Side-chain replacements in a minibinder for FliH

The target is the flagellar assembly protein FliH from an Acidobacteriaceae bacterium.

Target sequence: MAKVIRRPAEPLTPIEWPPAGGRAEGKPAIESEPAELAQLKSEVASLQAKLQSSRADVERRIEEALASGRRDGDESARQHFERQLDSERSKLREMMRDVAAAGPKLRRETEEDLVRLSVAISRRILHRELTVDPEALSGLVKAAFDRLDQREIHQVRTDPQSVTTVRKLVEGLDLPRAVKVISDAALGGGSLLIETTRGQLDASIETQLNEIQRGFIDIVRHS

Starting binder sequence: MSVKQIVGIVLSIVAFLKMKNAKDDDERKHYGDLLEKYLKFLLDDSAGYRWKPNPEEKKKRSS

Predicted starting complex, target first:
């Protein structure tokens, strides 16, 4: 640490002993050359002060630029990460929603397939029963007739293989009016078309299986 | 036994077994509700046939 000893504007330490008053004015060599030297010293001091001020200004500007860049960089990085986090959260929510919806959809598709399987099993059972038990057709005819006003039934169409059996069944039912039983070669096995004054009931086995399948699938789809 | 009854009994047995073996209360309720709807459909005496009205009957109903 340089200790500054207070001096007048002279280059020397103030404690030295000159005689009072007389010495300061009596040195002519100082007046002529000292004036140019004092001016140069003042210019050097001024330039040093300007240099020091300029250096301090540059250091302050560097400090301010570093602080500003640090704040801007940190804010930009945080906003970028927050946007990335929000994007990832949105993707995760969408994925979780899709997974949650997949379970019920798969369950419904499985239940529809069970309906189709049950109908396929029932078709095979019915075809076998019609082959081995002539009375199976009786139950189908009676069930269909019970759905109708028997006074309005006037004709039954069936397949050629079933016509004799159906005719006997209809004759045995003691219906309130005569009912014609006709064969239709275009009809497959298990066909039963009942004509009434108000319309036609299709009670064919394949029609029943299809309508029943549709009914059970509708139940599954609205569950 | 009718065609609807055969199909419905098979479906009702499967729904009952799934209800009995349910993993949680939500699944049990689902198959219980499904079973109830199947049994209700089985009791619907109009289901399983196709009706085709005569053209004259269609006109009477629409007038």

All structures here are computed, and every verdict on binding is a prediction drawn from them, not a measurement.

In what direction, if any, would arginine in place of the binder's Lys52 move predicted binding? It stays about level, so the starting design stands. This strand residue hydrogen-bonds to the target's Gln200 backbone to backbone, which either amino acid can do.

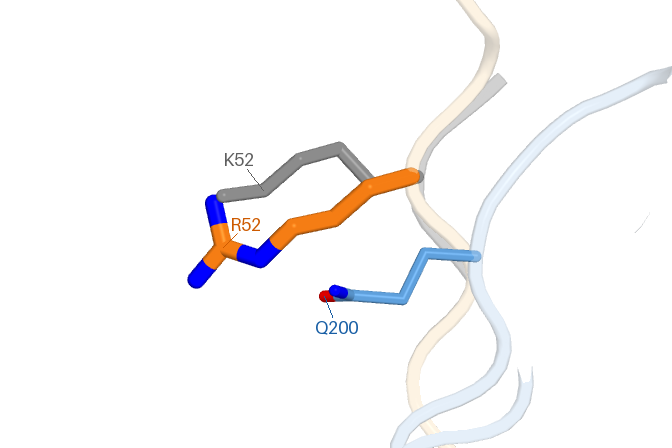
Arginine in place of Lys52 beside the target's Gln200, with the old side chain gray, the new one orange and target residues blue. Here and below, any dashes link polar atoms that lie close in one sampled model; only those that persist from model to model count as bonds in the text.

Is alanine in place of the binder's Arg50 beneficial? It is predicted to be inconsequential and is not kept. On the same strand, Arg50 pairs its backbone with the target's Asp202, touches Thr207 and forms a salt bridge with Glu211. Alanine cannot form that bridge, but the mutant's placement is too uncertain to show what survives.

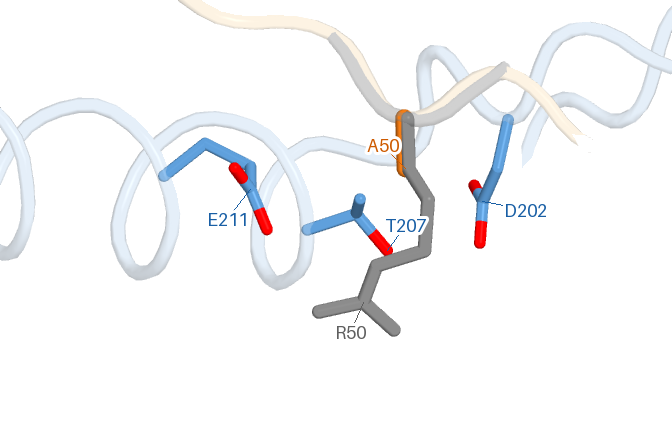
Alanine in place of Arg50, with the target's Asp202, Thr207 and Glu211.

What's the likely effect of valine in place of Ile6, in the binder's first helix? A large predicted gain, making this the best design so far. Valine keeps the contacts with the target's Ser122 and Leu126 and adds Ile125. Elsewhere, the binder's Val10, Lys18 and Leu42 pick up the target's Ile121, Leu114 and Ile212, respectively, while some contacts near the helix's start fall away. Being one carbon smaller may let the helix settle more snugly.

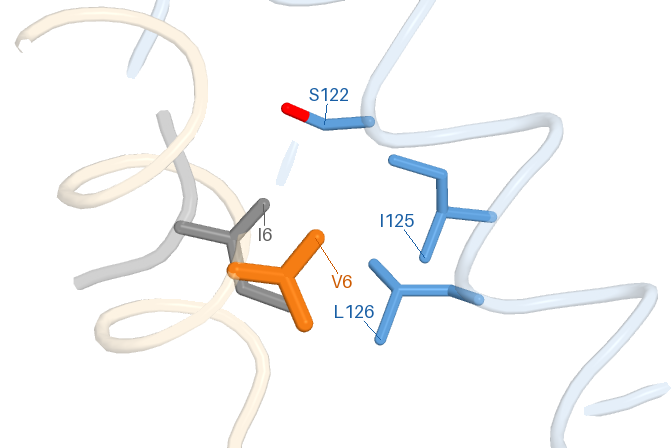
Valine in place of Ile6, with the target's Ser122, Ile125 and Leu126.

What does leucine in place of the binder's Lys4 do for binding? It sharply impairs it in the prediction and is dropped. Leucine rests against the target's Ile212, which lysine only grazed. But despite some other new contacts, the binder's Leu42 loses the target's Ile212 and Phe216, and Lys18 loses Leu114. A local hydrophobic gain seems to cost packing elsewhere.

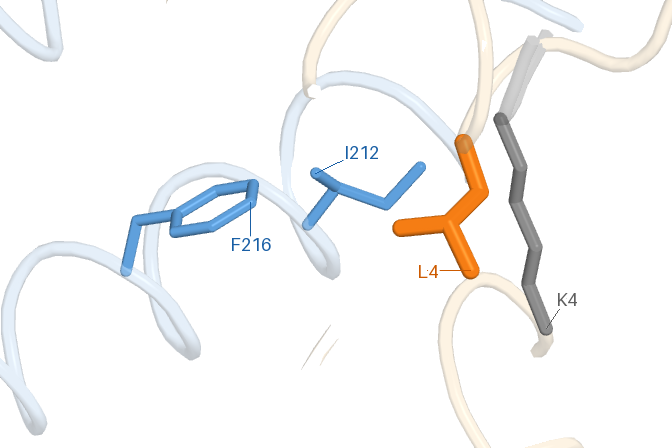
Leucine in place of Lys4, with the target's Ile212 and Phe216.

Does leucine in place of the binder's Asp45 help or hurt? Neither, by prediction, so aspartate stays. This loop position loses its backbone hydrogen bond to the target's Arg147, and leucine only brushes that residue. The bond appears dispensable here.

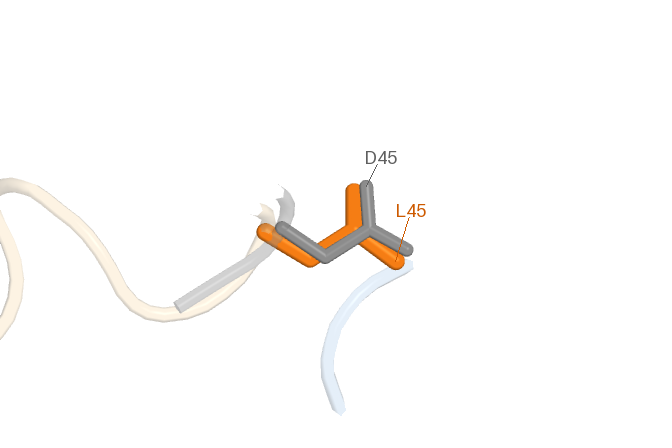
Leucine in place of Asp45, with the old binder overlaid on the new pose and no target residue near enough to draw.

Which way, if any, would leucine in place of the binder's Tyr49 move predicted binding? Steeply downward, so tyrosine stays. From its loop, tyrosine contacts the target's Ala144, Arg147, Leu201, Ala203 and Gln208. Leucine keeps all but Ala144, suggesting that it is too short to fill the site as the flat aromatic ring does.

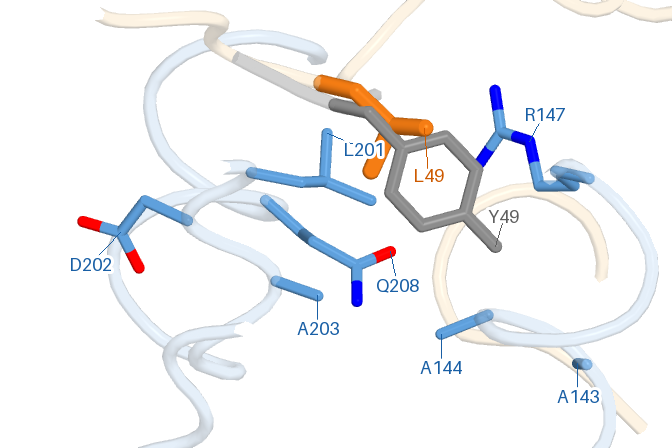
Leucine in place of Tyr49, among target residues including Ala144, Arg147, Leu201, Ala203 and Gln208.

Can serine in place of the binder's Gly48 be regarded as beneficial? No, it is predicted to be detrimental and is set aside. Glycine in this loop lies lightly against the target's Thr207, Gln208, Glu211 and Ile212. Serine makes firmer contact with Gln208 and Ile212 and hydrogen-bonds to Gln208, so the contacts don't explain the loss.

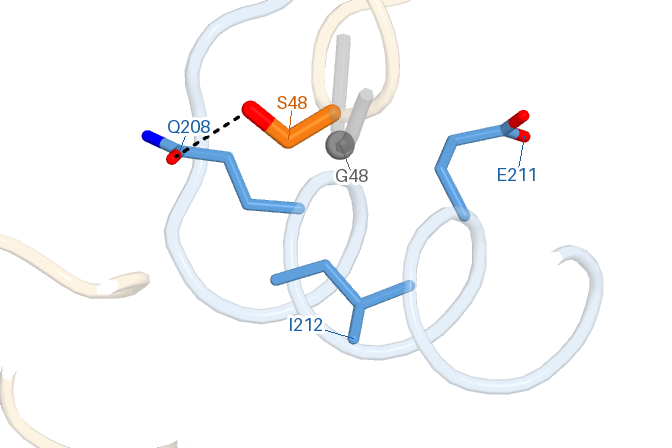
Serine in place of Gly48 near the target's Gln208, Glu211 and Ile212, with the old binder overlaid on the new pose.

What's the likely effect of combining alanine in place of the binder's Val6, leucine in place of Phe41, tyrosine in place of Pro53 and isoleucine in place of Arg61? A predicted loss, and none is kept. Ala6 holds the target's Leu126 but loses Ser122 and Ile125. Leu41, in the second helix, keeps the target's Gly215, Phe216 and Ile219 but loses Ile212. The binder's Tyr53 and Ile61 only skim the target. Thinner helix packing is a plausible cause, though no one replacement can be blamed.

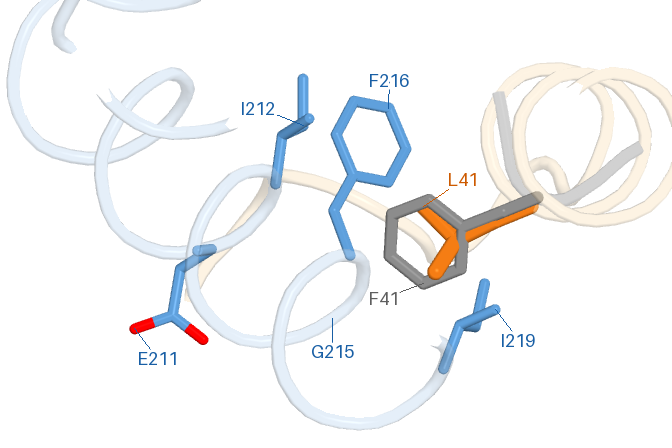
Leucine in place of Phe41, with target residues including Ile212, Gly215, Phe216 and Ile219.

How does glutamine in place of the binder's Tyr49 affect binding? It is predicted to impair it badly, so tyrosine remains. Glutamine adds a hydrogen bond to the target's Arg147 but, like leucine, misses Ala144. With a polar and a nonpolar substitute both falling short, the ring's reach and shape probably matter.

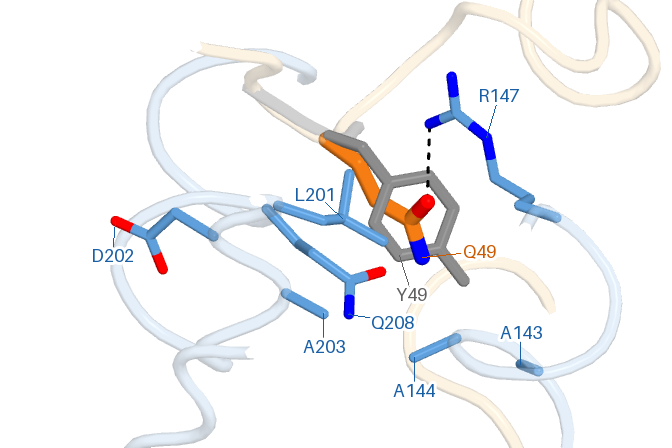
Glutamine in place of Tyr49, among target residues including Ala144, Arg147, Leu201, Ala203 and Gln208.

Does arginine in place of the binder's Lys52 help or hurt now that Val6 is present? Neither, according to the prediction, and lysine stays. The backbone bond to the target's Gln200 is again unchanged.

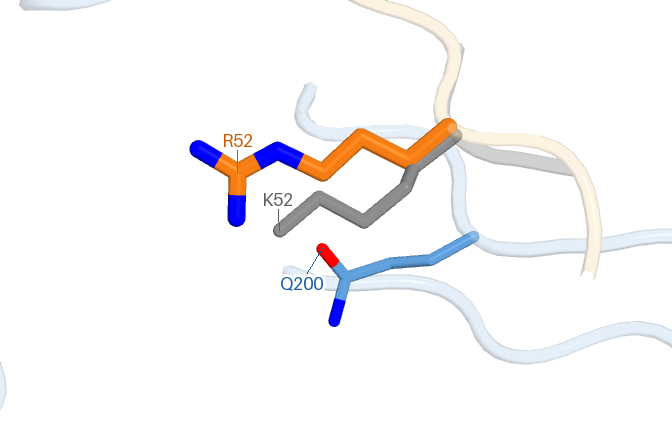
Arginine in place of Lys52, with the target's Gln200.

In what direction would phenylalanine in place of the binder's Leu34 move predicted binding? It stays put, and leucine is retained. The larger side chain reaches from the second helix to the target's Leu114 and Val115 as well as Glu111, and the first helix gains contacts too. However, the binder's His30 loses the target's Arg107 and Glu111, including a hydrogen bond to the latter. The changes may cancel.

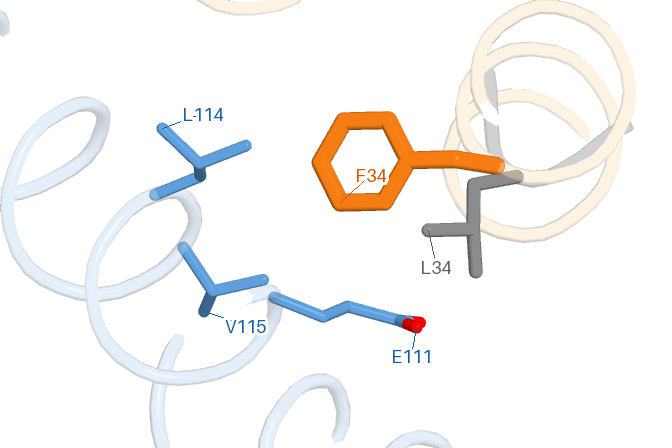
Phenylalanine in place of Leu34 near the target's Glu111, Leu114 and Val115, with the old binder overlaid on the new pose.

Is aspartate in place of the binder's Glu57 beneficial? It is predicted to make no real difference and is not adopted. Glutamate in this tail loop only grazes the target's Arg198, and the shorter aspartate makes no lasting contact, so there was probably little to lose.

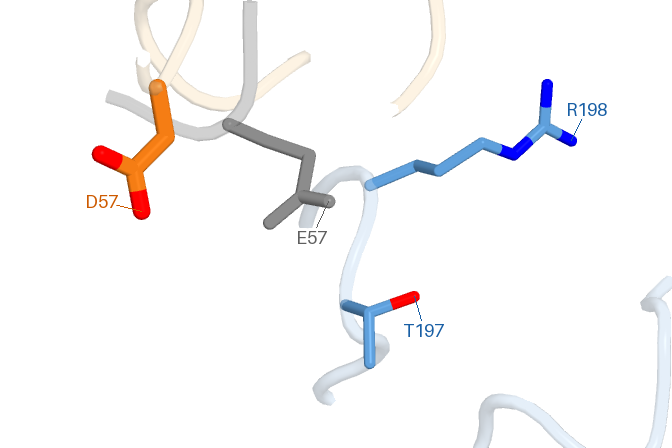
Aspartate in place of Glu57, with the target's Thr197 and Arg198.

What's the likely effect of leucine in place of the binder's Tyr38? A predicted gain, and this mutant becomes the best design so far. Leucine, in the second helix, keeps the target's Phe216 and Ile219 and gives up Val220, while the binder's Tyr31 gains the target's Leu114. A smaller, wholly nonpolar side chain may sit more comfortably on this hydrophobic patch.

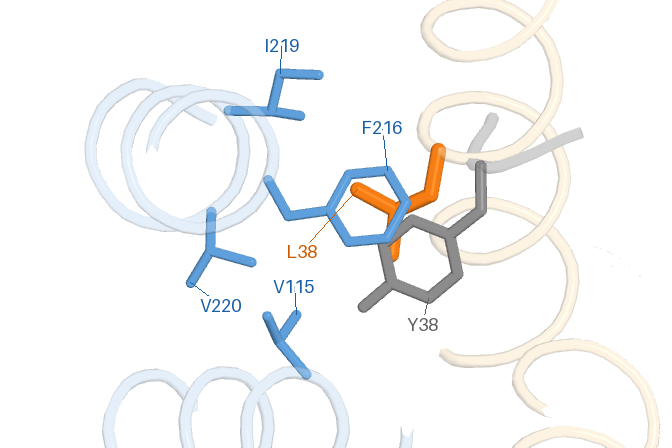
Leucine in place of Tyr38, with the target's Val115, Phe216, Ile219 and Val220.

What does serine in place of the binder's Val7 do for binding? It severely impairs it in the prediction, so valine stays. Val7 lies against the target's Ile212 and Phe216, oily neighbors that probably suit a small hydroxyl poorly. The mutant cannot be placed reliably, leaving its contacts unknown.

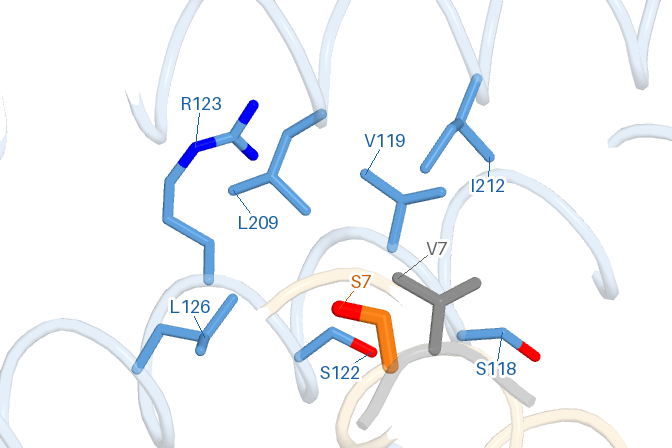
Serine in place of Val7, overlaid on the earlier design's pose near target residues including Ser118, Val119, Ser122 and Ile212.

Do leucine in place of the binder's Ala15, methionine in place of Lys18, proline in place of Asp45 and asparagine in place of Ser46 together help or hurt? They are predicted to help, and all are carried into the best design so far. Met18, in the first helix, keeps the target's Leu114 and adds Met96 and Ala100, nonpolar partners suited to an uncharged chain. Pro45 retains the backbone bond to the target's Arg147 and also nestles against it. The binder's Leu15 and Asn46 remain marginal contacts. The pose shifts too, so the credit belongs to the set.

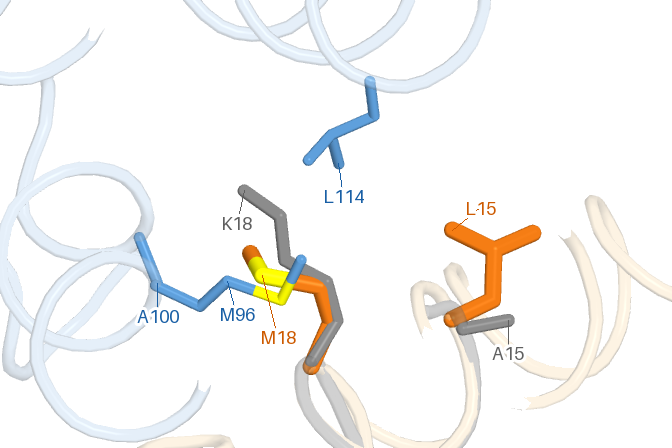
Methionine in place of Lys18 and leucine in place of Ala15 near the target's Met96, Ala100 and Leu114, with the old binder overlaid on the new pose.

Which way would predicted binding move with glutamine in place of the binder's Asn21, aspartate in place of Gly48, valine in place of Arg50 and serine in place of Lys52? It holds about steady, and none is kept. The binder shifts, but Val50 and Ser52 preserve the backbone bonds to the target's Asp202 and Gln200. Losing Arg50 removes both the salt bridge to the target's Glu211 and a like-charge encounter with Arg214, which may offset each other. Asp48 contacts the target's Gln208 and Ile212, while position 21 still has no steady partner.

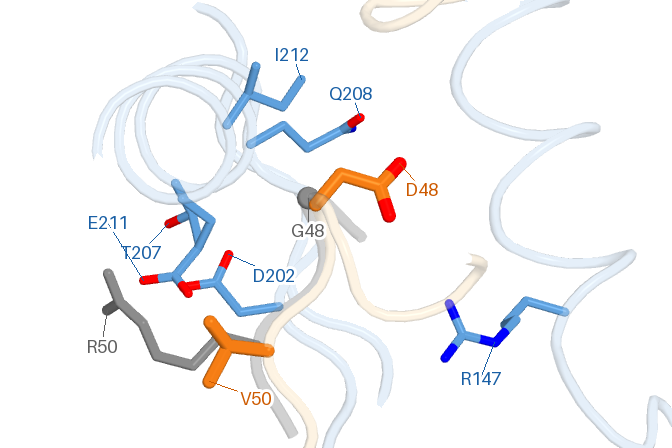
Valine in place of Arg50 and aspartate in place of Gly48, with target residues including Asp202, Thr207, Gln208, Glu211 and Ile212.

Is it beneficial to combine tryptophan in place of the binder's Val7, isoleucine in place of Leu11, isoleucine in place of Met18 and lysine in place of Leu42? No, the set is predicted to be strongly detrimental and is dropped. Trp7 adds the target's Val119 and a hydrogen bond to Ser118, and Ile11 keeps leucine's partners. But Ile18 loses the target's Ala100, Lys42 leaves Ile212 and Phe216, and the pose shifts. Bulk at 7 or charge at 42 could be responsible, though neither was tried alone.

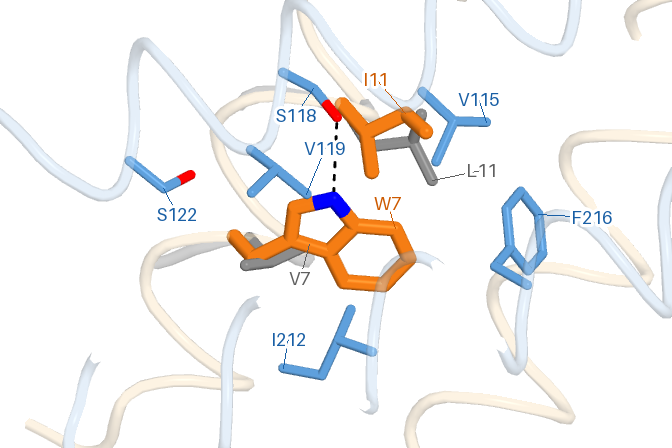
Tryptophan in place of Val7 and isoleucine in place of Leu11 near target residues including Ser118, Val119, Ile212 and Phe216, with the old binder overlaid on the new pose.

The best design overall carries Val6, Leu15, Met18, Leu38, Pro45 and Asn46. It is predicted to bind far better than the start, with a confidently modelled interface.

Final binder sequence: MSVKQVVGIVLSIVLFLMMKNAKDDDERKHYGDLLEKLLKFLLDPNAGYRWKPNPEEKKKRSS

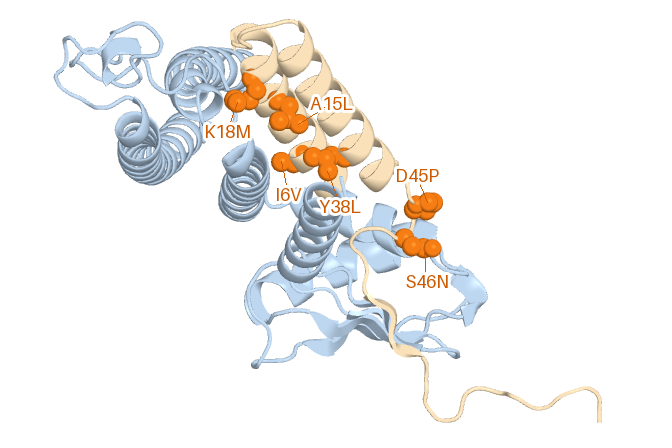
The whole final complex, with the target pale blue, the binder pale orange and side chains that differ from the start as orange spheres.

For FliH, the predictions favor two binder helices presenting mostly moderate-sized hydrophobic side chains. Val6 suits the target's Ser122, Ile125 and Leu126. The binder's Val7, Leu11, Leu38, Phe41 and Leu42 gather around the target's Phe216, with Ile212 and Ile219 alongside. Met18 reaches the target's Met96, Ala100 and Leu114, though it was favored only as part of a set.

Beyond the helices, the predictions favor tyrosine at binder position 49, reaching the target's Ala144, followed by a strand that pairs with the target's Gln200 and Asp202. Side chains at binder positions 50, 52 and 57 appear more forgiving. The predictions argue against leucine at 4, serine at 7 or 48, and leucine or glutamine at 49, and less directly against bulk at 7 or charge at 42. A new contact is not enough in itself, since several mutants gain one and are still predicted to bind worse.